User: The target is a DUF559 domain-containing protein from Xanthocytophaga.

Target sequence: MDESNKLPFNPALQELTQYLRDFSSNAEIVLWNRIKDKQLGVDFSWQHPIGDFVFTFFCKEKRLAIEIESDAHTHPDAYFSSVQKQEALKDYNIRVIQLREEDIVKDVEKAVKLIKSSLT

Starting minibinder: GPPKKKMTKKDFYKVVKFVAKLVKEGLSPDLILGKVIDMLEKEGVDVEPIKDKLKSIVELLYRLLQ

A model of the two together, with the target as the first chain:
Amino acid sequence: MDESNKLPFNPALQELTQYLRDFSSNAEIVLWNRIKDKQLGVDFSWQHPIGDFVFTFFCKEKRLAIEIESDAHTHPDAYFSSVQKQEALKDYNIRVIQLREEDIVKDVEKAVKLIKSSLT
Amino acid sequence: GPPKKKMTKKDFYKVVKFVAKLVKEGLSPDLILGKVIDMLEKEGVDVEPIKDKLKSIVELLYRLLQ
Repeated sequence: MDESNKLPFNPALQELTQYLRDFSSNAEIVLWNRIKDKQLGVDFSWQHPIGDFVFTFFCKEKRLAIEIESDAHTHPDAYFSSVQKQEALKDYNIRVIQLREEDIVKDVEKAVKLIKSSLT
Repeated sequence: GPPKKKMTKKDFYKVVKFVAKLVKEGLSPDLILGKVIDMLEKEGVDVEPIKDKLKSIVELLYRLLQ
């Protein structure tokens, strides 16, 4: 892995989050609408920078990050591989849930159930 | 032509990776922006509503990767 080509630059992460929200998928918006406003009893932030990465959703209280993958199997060189993020975040004591866009679109309540079980 | 799509988060990450490569190759921001627009149009993305955003993204990444 070539660290020199990684996207997240700490000084720019906050500026980049604005553009990431502008390009959110339907799956992302559908899930956000189900977890925002402490609907699961905890607060989630949207496009949250942690270290060199920006996670789709993050619960600070439970140290839980949520990532939504659309083409993990078709992009072997994807800069934002969830495995790479999970390895980079081991020292931060953060758990990462991997969700697929298609699974969220098909059954958002199943995704919510998984998140709820991970909050305990 | 065929219906144009909105730019997605997946497209955004492709753009970022592509811009980073072109900055490393020494291309100017204006040339990079042109190549980004060409790439997105090839993917069927409607770039007109987001041209100013794309310019801002390219300029940001150019500044950060110096």

Advisor: All structures and outcomes here are computed, not measured, so real binding may differ.

User: What does M7Y do to the binder?

Advisor: It is predicted to weaken binding. Met7, in a binder loop, rests against the target's Phe23, and the mutant has no reliable pose. A rigid tyrosine ring may fit there less easily than flexible methionine.

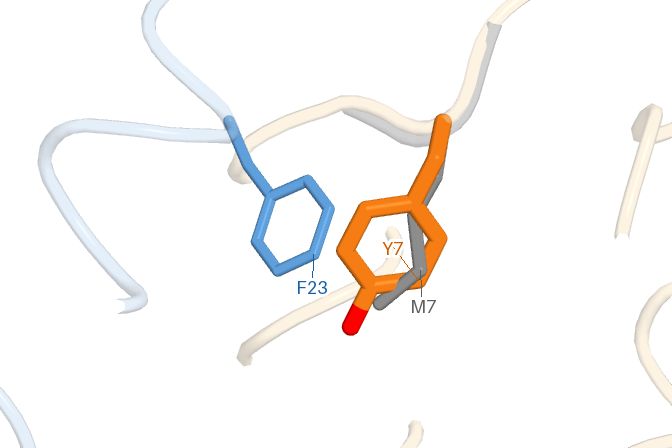
M7Y overlaid on the earlier pose near Phe23, with the old side chain gray, the new one orange and target residues blue. In every panel, a dashed line is a polar contact in that particular model; the discussion ignores those that don't recur across predictions.

User: How about F12S with R63H?

Advisor: Computed binding goes down sharply. Phe12 in helix 1 sits among the target's Leu16, Tyr19, Leu20 and Phe23, while Arg63 in helix 3 forms a salt bridge with its Glu15. The mutant cannot be placed confidently, and either lost hydrophobic bulk or lost charge could be responsible.

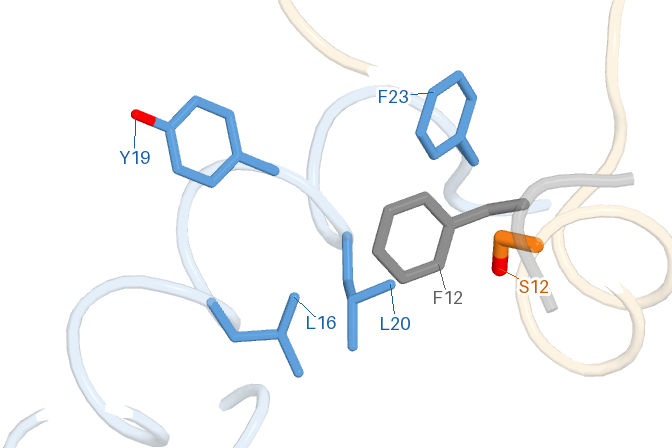
F12S beside the target's Leu16, Tyr19, Leu20 and Phe23.

User: And K9E with F12Y?

Advisor: The pair is predicted to weaken binding greatly, leaving the pose uncertain. Lys9 in helix 1 pairs with the target's Glu28 and hydrogen-bonds to its Gln47 and Thr56. Glutamate would face a like charge, and Tyr12 would bring a hydroxyl into a greasy patch, but their effects aren't separated.

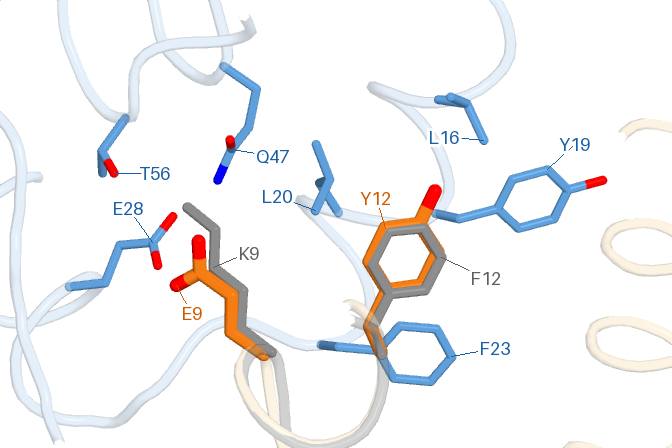
K9E and F12Y overlaid on the earlier pose, near the target's Leu20, Phe23 and Glu28.

User: What happens with Y13A and K24I?

Advisor: Computed binding goes down, and no dependable pose emerges. Both lie in helix 1, where Tyr13 touches the target's Leu20 and Phe80 and Lys24 has no steady partner. Losing the ring is a plausible cause, though Ile24 may contribute.

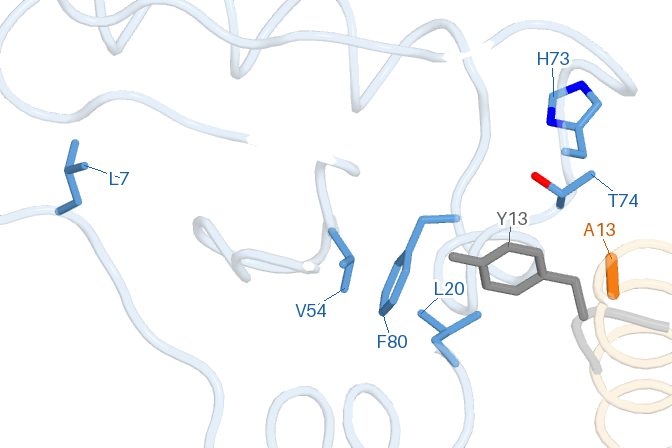
Y13A with target residues including Leu20, His73 and Phe80.

User: What about F12W alone?

Advisor: Computed binding goes down steeply. The model cannot settle on a placement. Tryptophan is still aromatic, so I infer that the hollow formed by the target's Leu16, Tyr19, Leu20 and Phe23 selects for shape and size too.

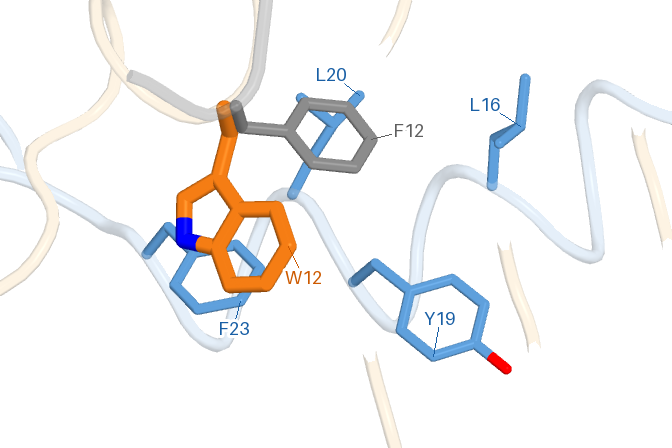
F12W overlaid on the earlier pose among the target's Leu16, Tyr19, Leu20 and Phe23.

User: What does L60A do?

Advisor: Predicted binding stays about the same. Leu60 in helix 3 lies against the target's Glu15 and Leu16, whereas alanine only grazes them and the pose shifts. That packing seems dispensable here, but the starting design remains the current lead.

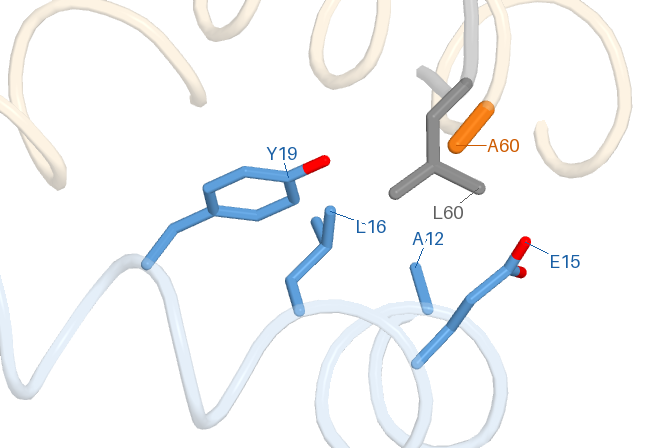
L60A near the target's Ala12, Glu15, Leu16 and Tyr19.

User: And M7D together with L60Y?

Advisor: These mutations are predicted to weaken binding severely, with no trustworthy pose. Aspartate puts a charge where methionine meets the target's Phe23, and tyrosine may crowd its Glu15 and Leu16. Either could explain the drop.

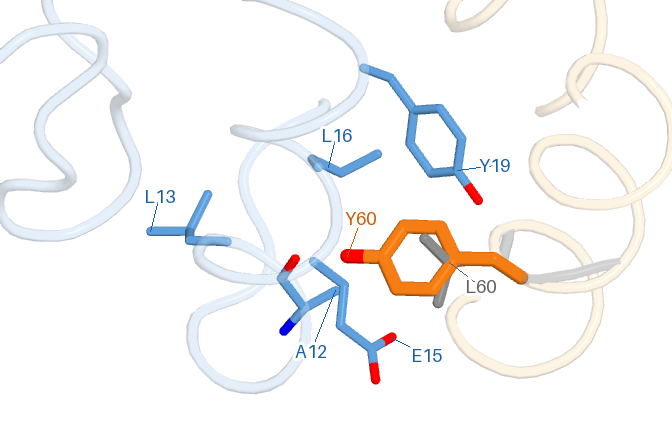
L60Y overlaid on the earlier pose near the target's Glu15, Leu16 and Tyr19.

User: How does K53L fare?

Advisor: Computed binding goes down. Lys53 in helix 3 makes a salt bridge with the target's Asp22, which leucine cannot supply. That loss may be why the mutant's position is uncertain.

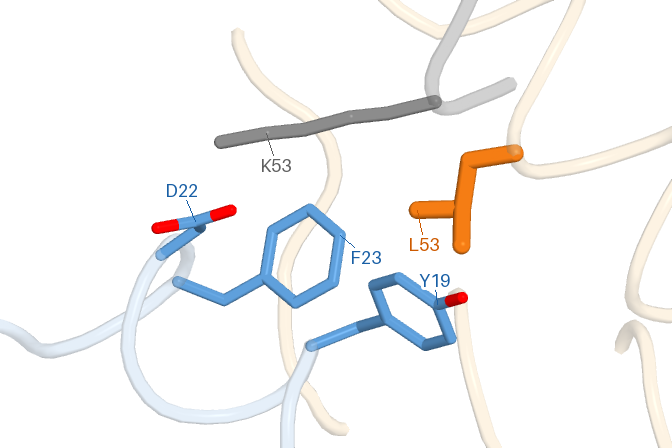
K53L beside the target's Tyr19, Asp22 and Phe23.

User: What about K6V with K9R?

Advisor: Computed binding goes up, and this mutant becomes the current lead. Loop position 6 has no steady target contact before or after. Arg9 keeps the salt bridge to the target's Glu28, gives up Gln47 and Thr56, hydrogen-bonds to the backbone of Leu20 and Phe23, and touches Ser24.

The pose shifts, bringing the binder's Tyr13, Val16 and Leu60 against the target's His75, Pro76 and Tyr19, respectively. Arginine's broad hydrogen-bonding tip may help, but neither mutation is tested alone.

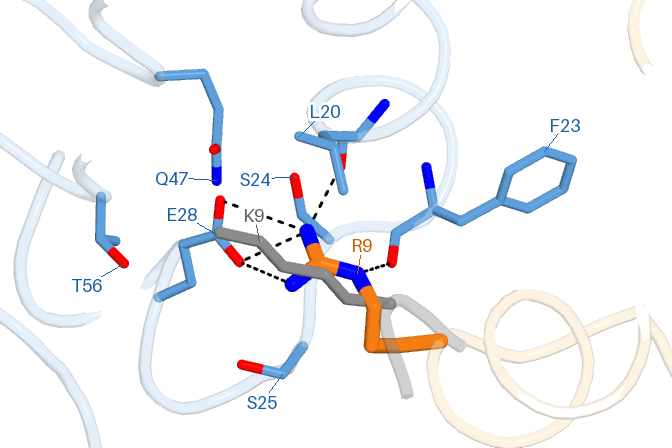
K9R with target residues including Leu20, Phe23, Ser24 and Glu28.

User: What does S56F do on that background?

Advisor: It is predicted to weaken binding drastically. Ser56 in helix 3 only brushes the target's Tyr19, and with phenylalanine there is no convincing pose. The gap is probably too narrow for a ring.

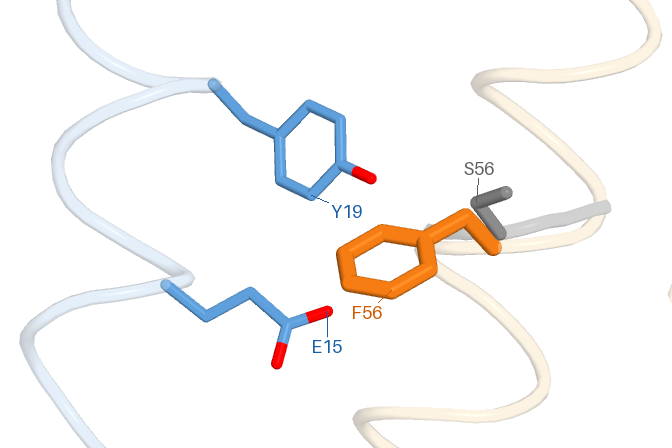
S56F overlaid on the earlier pose near the target's Glu15 and Tyr19.

User: And R9E?

Advisor: Computed binding goes down by a wide margin, and the placement becomes unreliable. Glutamate cannot donate arginine's hydrogen bonds to the backbone of the target's Leu20 and Phe23, and it probably repels Glu28.

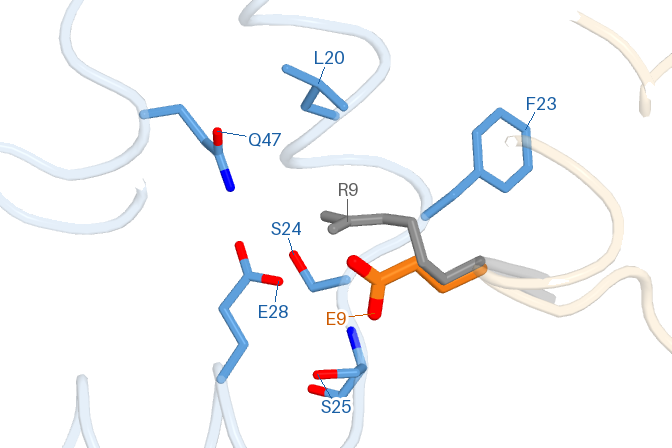
R9E overlaid on the earlier pose near the target's Leu20, Phe23 and Glu28.

User: How about A20G?

Advisor: This mutation is predicted to strengthen binding, so it joins the current lead. Neither alanine nor glycine at this helix 1 position touches the target consistently, and the contacts don't explain the gain.

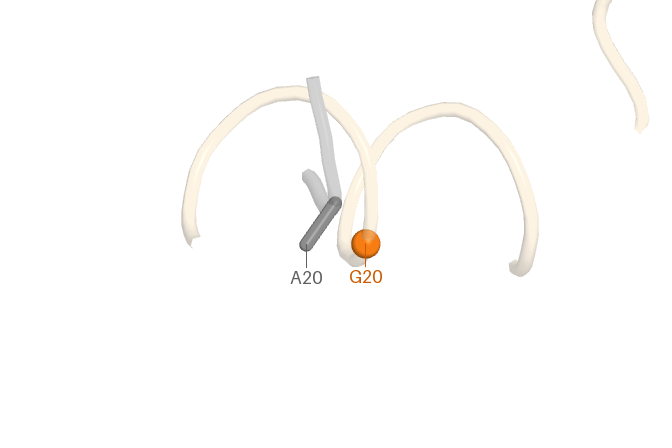
A20G, with no target residue near enough to be drawn.

User: What happens with L61F?

Advisor: Computed binding goes up, and the current lead takes on Phe61. Leucine at this helix 3 position has no steady target contact, but the larger ring reaches the target's Pro76 and Tyr79, apparently filling unused space.

The binder's Phe12, Val16 and Leu64 also gain contacts with the target's Pro76, Tyr79 and Phe80, respectively, while its Leu60 leaves the target's Leu16.

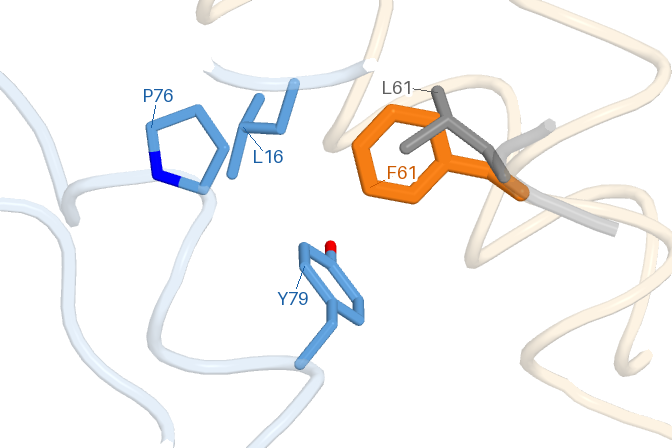
L61F beside the target's Leu16, Pro76 and Tyr79.

User: And V47T?

Advisor: Computed binding is essentially unchanged, and Val47 stays. The two side chains are similar in size, and neither makes a lasting target contact from this binder loop.

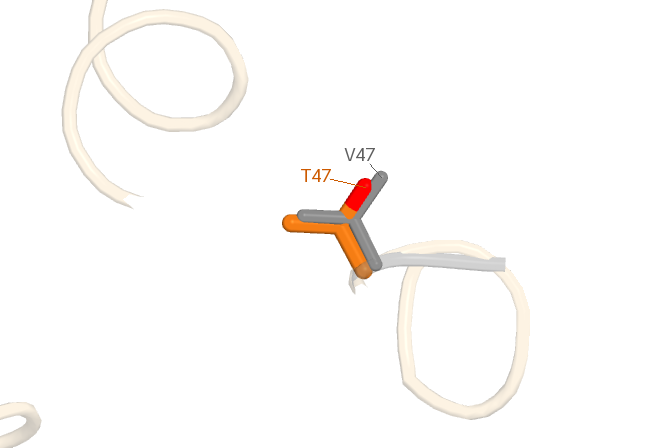
V47T, with no target residue within drawing range.

User: What does K53R do?

Advisor: It is predicted to weaken binding substantially. Lys53 now lies along the target's Tyr19, Asp22 and Phe23. Arginine keeps the Asp22 salt bridge and the Tyr19 contact but loses the other packing.

The binder's Leu60 and Phe61 gain contact with the target's Leu16, and Leu60 with its Ala12, but the contacts to Pro76, Tyr79 and Phe80 that Phe12, Val16 and Leu64 had gained disappear. Lysine's shape seems to matter as well as its charge.

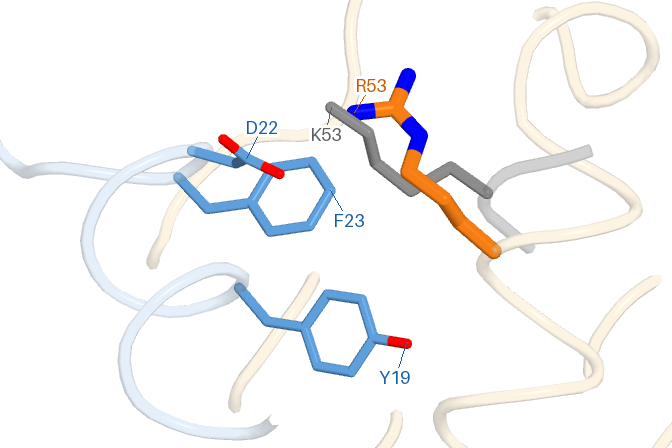
K53R beside the target's Tyr19, Asp22 and Phe23.

User: What about Y13F with L64Q?

Advisor: Computed binding goes down heavily, without a credible pose. In the current lead, Tyr13 touches the target's Pro76, and Leu64 in helix 3 meets its Phe80. One mutation removes a hydroxyl and the other makes a hydrophobic contact polar, and their shares are unknown.

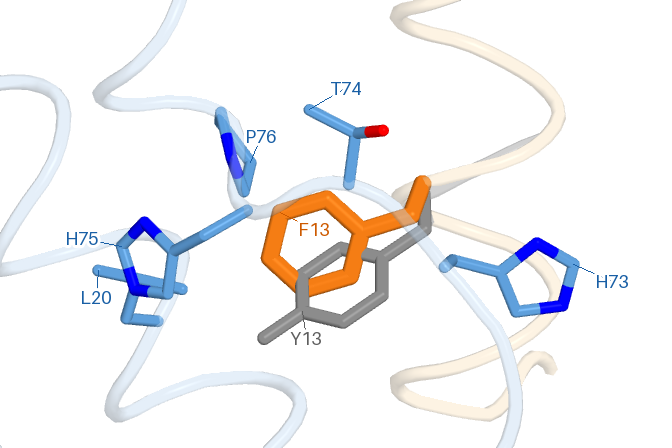
Y13F overlaid on the earlier pose near the target's His73, His75 and Pro76.

User: How does L65H fare?

Advisor: It is predicted to strengthen binding and is kept in the current lead. Like leucine, histidine at this end of helix 3 leans on the target's Tyr79, but it also hydrogen-bonds to Asp77, which may explain the gain.

The binder's Phe12, Tyr13 and Val16 all leave the target's Pro76. The first two now meet its Phe80, and Val16 meets its Asp77.

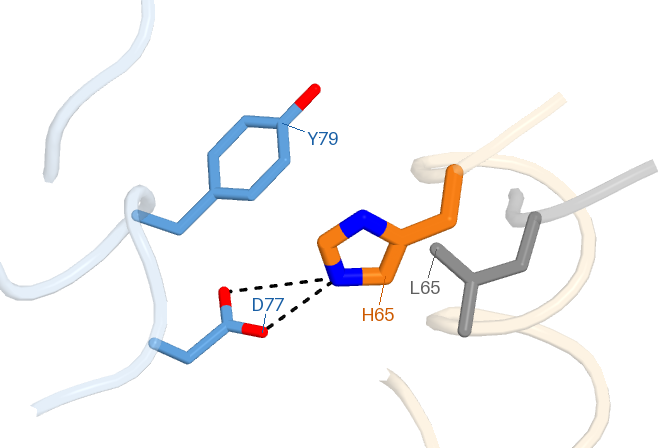
L65H beside the target's Asp77 and Tyr79.

User: And F12D?

Advisor: Computed binding goes down dramatically, and the model finds no secure placement. Phe12 is now surrounded by the target's Leu16, Tyr19, Leu20, Phe23 and Phe80. Aspartate would leave that space underfilled and bury a charge.

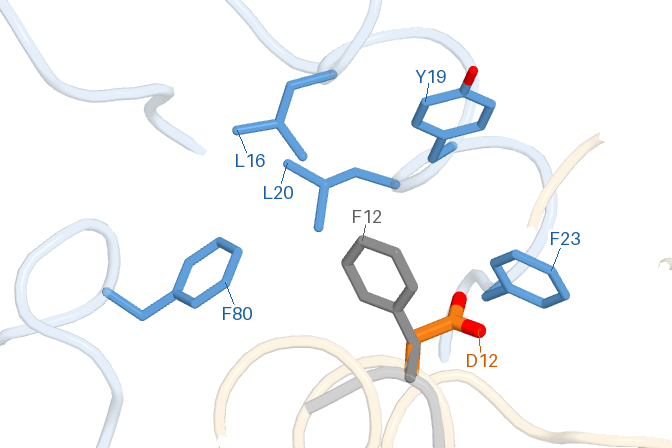
F12D overlaid on the earlier pose among the target's Leu16, Tyr19, Leu20, Phe23 and Phe80.

User: What about R9L with L64Y?

Advisor: Together they are predicted to weaken binding greatly, and the pose is unresolved. Leu9 cannot reproduce arginine's salt bridge to the target's Glu28 or its side-chain hydrogen bonds. Leu64 now packs against the target's Tyr79 and makes a backbone hydrogen bond to it, which a bulkier tyrosine might disturb. Neither mutation can be singled out.

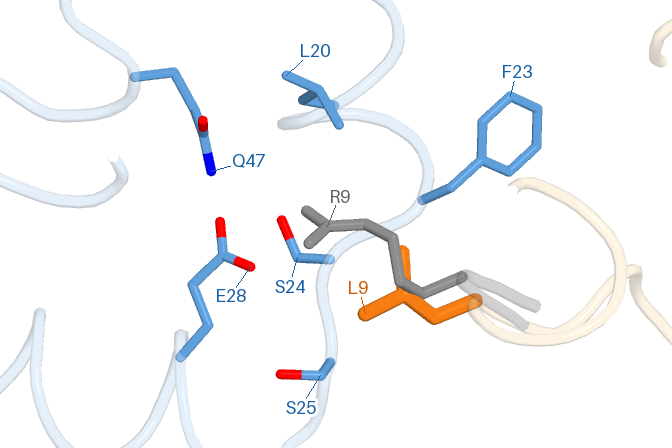
R9L overlaid on the earlier pose near the target's Leu20, Phe23 and Glu28.

User: Which design is best overall?

Advisor: The one carrying K6V, K9R, A20G, L61F and L65H. Its computed binding is far above that of the start, and its interface is predicted with confidence.

Final sequence: GPPKKVMTRKDFYKVVKFVGKLVKEGLSPDLILGKVIDMLEKEGVDVEPIKDKLKSIVELFYRLHQ

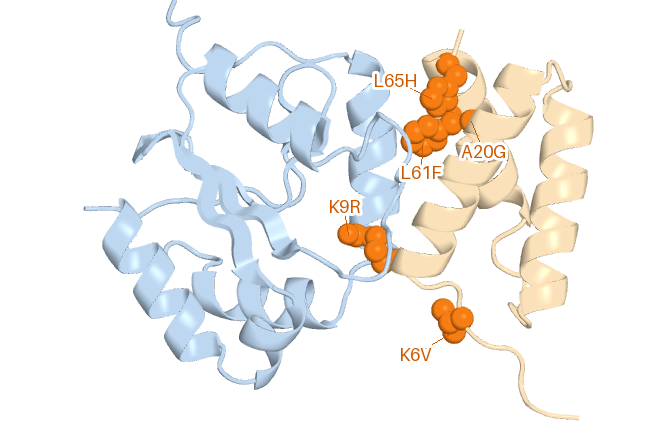
The final complex, with the target pale blue, the binder pale orange and side chains that differ from the start as orange spheres.

User: What does this target want from a binder?

Advisor: The predictions favor a closely fitted hydrophobic center, with binder Phe12 against the target's Leu16, Tyr19, Leu20, Phe23 and Phe80. An aromatic ring at binder position 61 extends that packing to the target's Tyr79, and histidine at 65 adds a hydrogen bond to its Asp77.

Around this center, they favor positive binder residues facing the target's acids: Arg9 at Glu28 and, specifically, lysine at position 53 facing Asp22. The binder's Arg63 pairs with the target's Glu15, and its Tyr13 and Leu64 add packing, though these three are only changed alongside other mutations. Binder position 60 tolerates alanine in the starting design, and Gly20 is favored for reasons the contacts don't show.

In the binder, the predictions argue against glutamate at 9, tryptophan or aspartate at 12, leucine or arginine at 53, and bulky rings in place of Met7 or Ser56.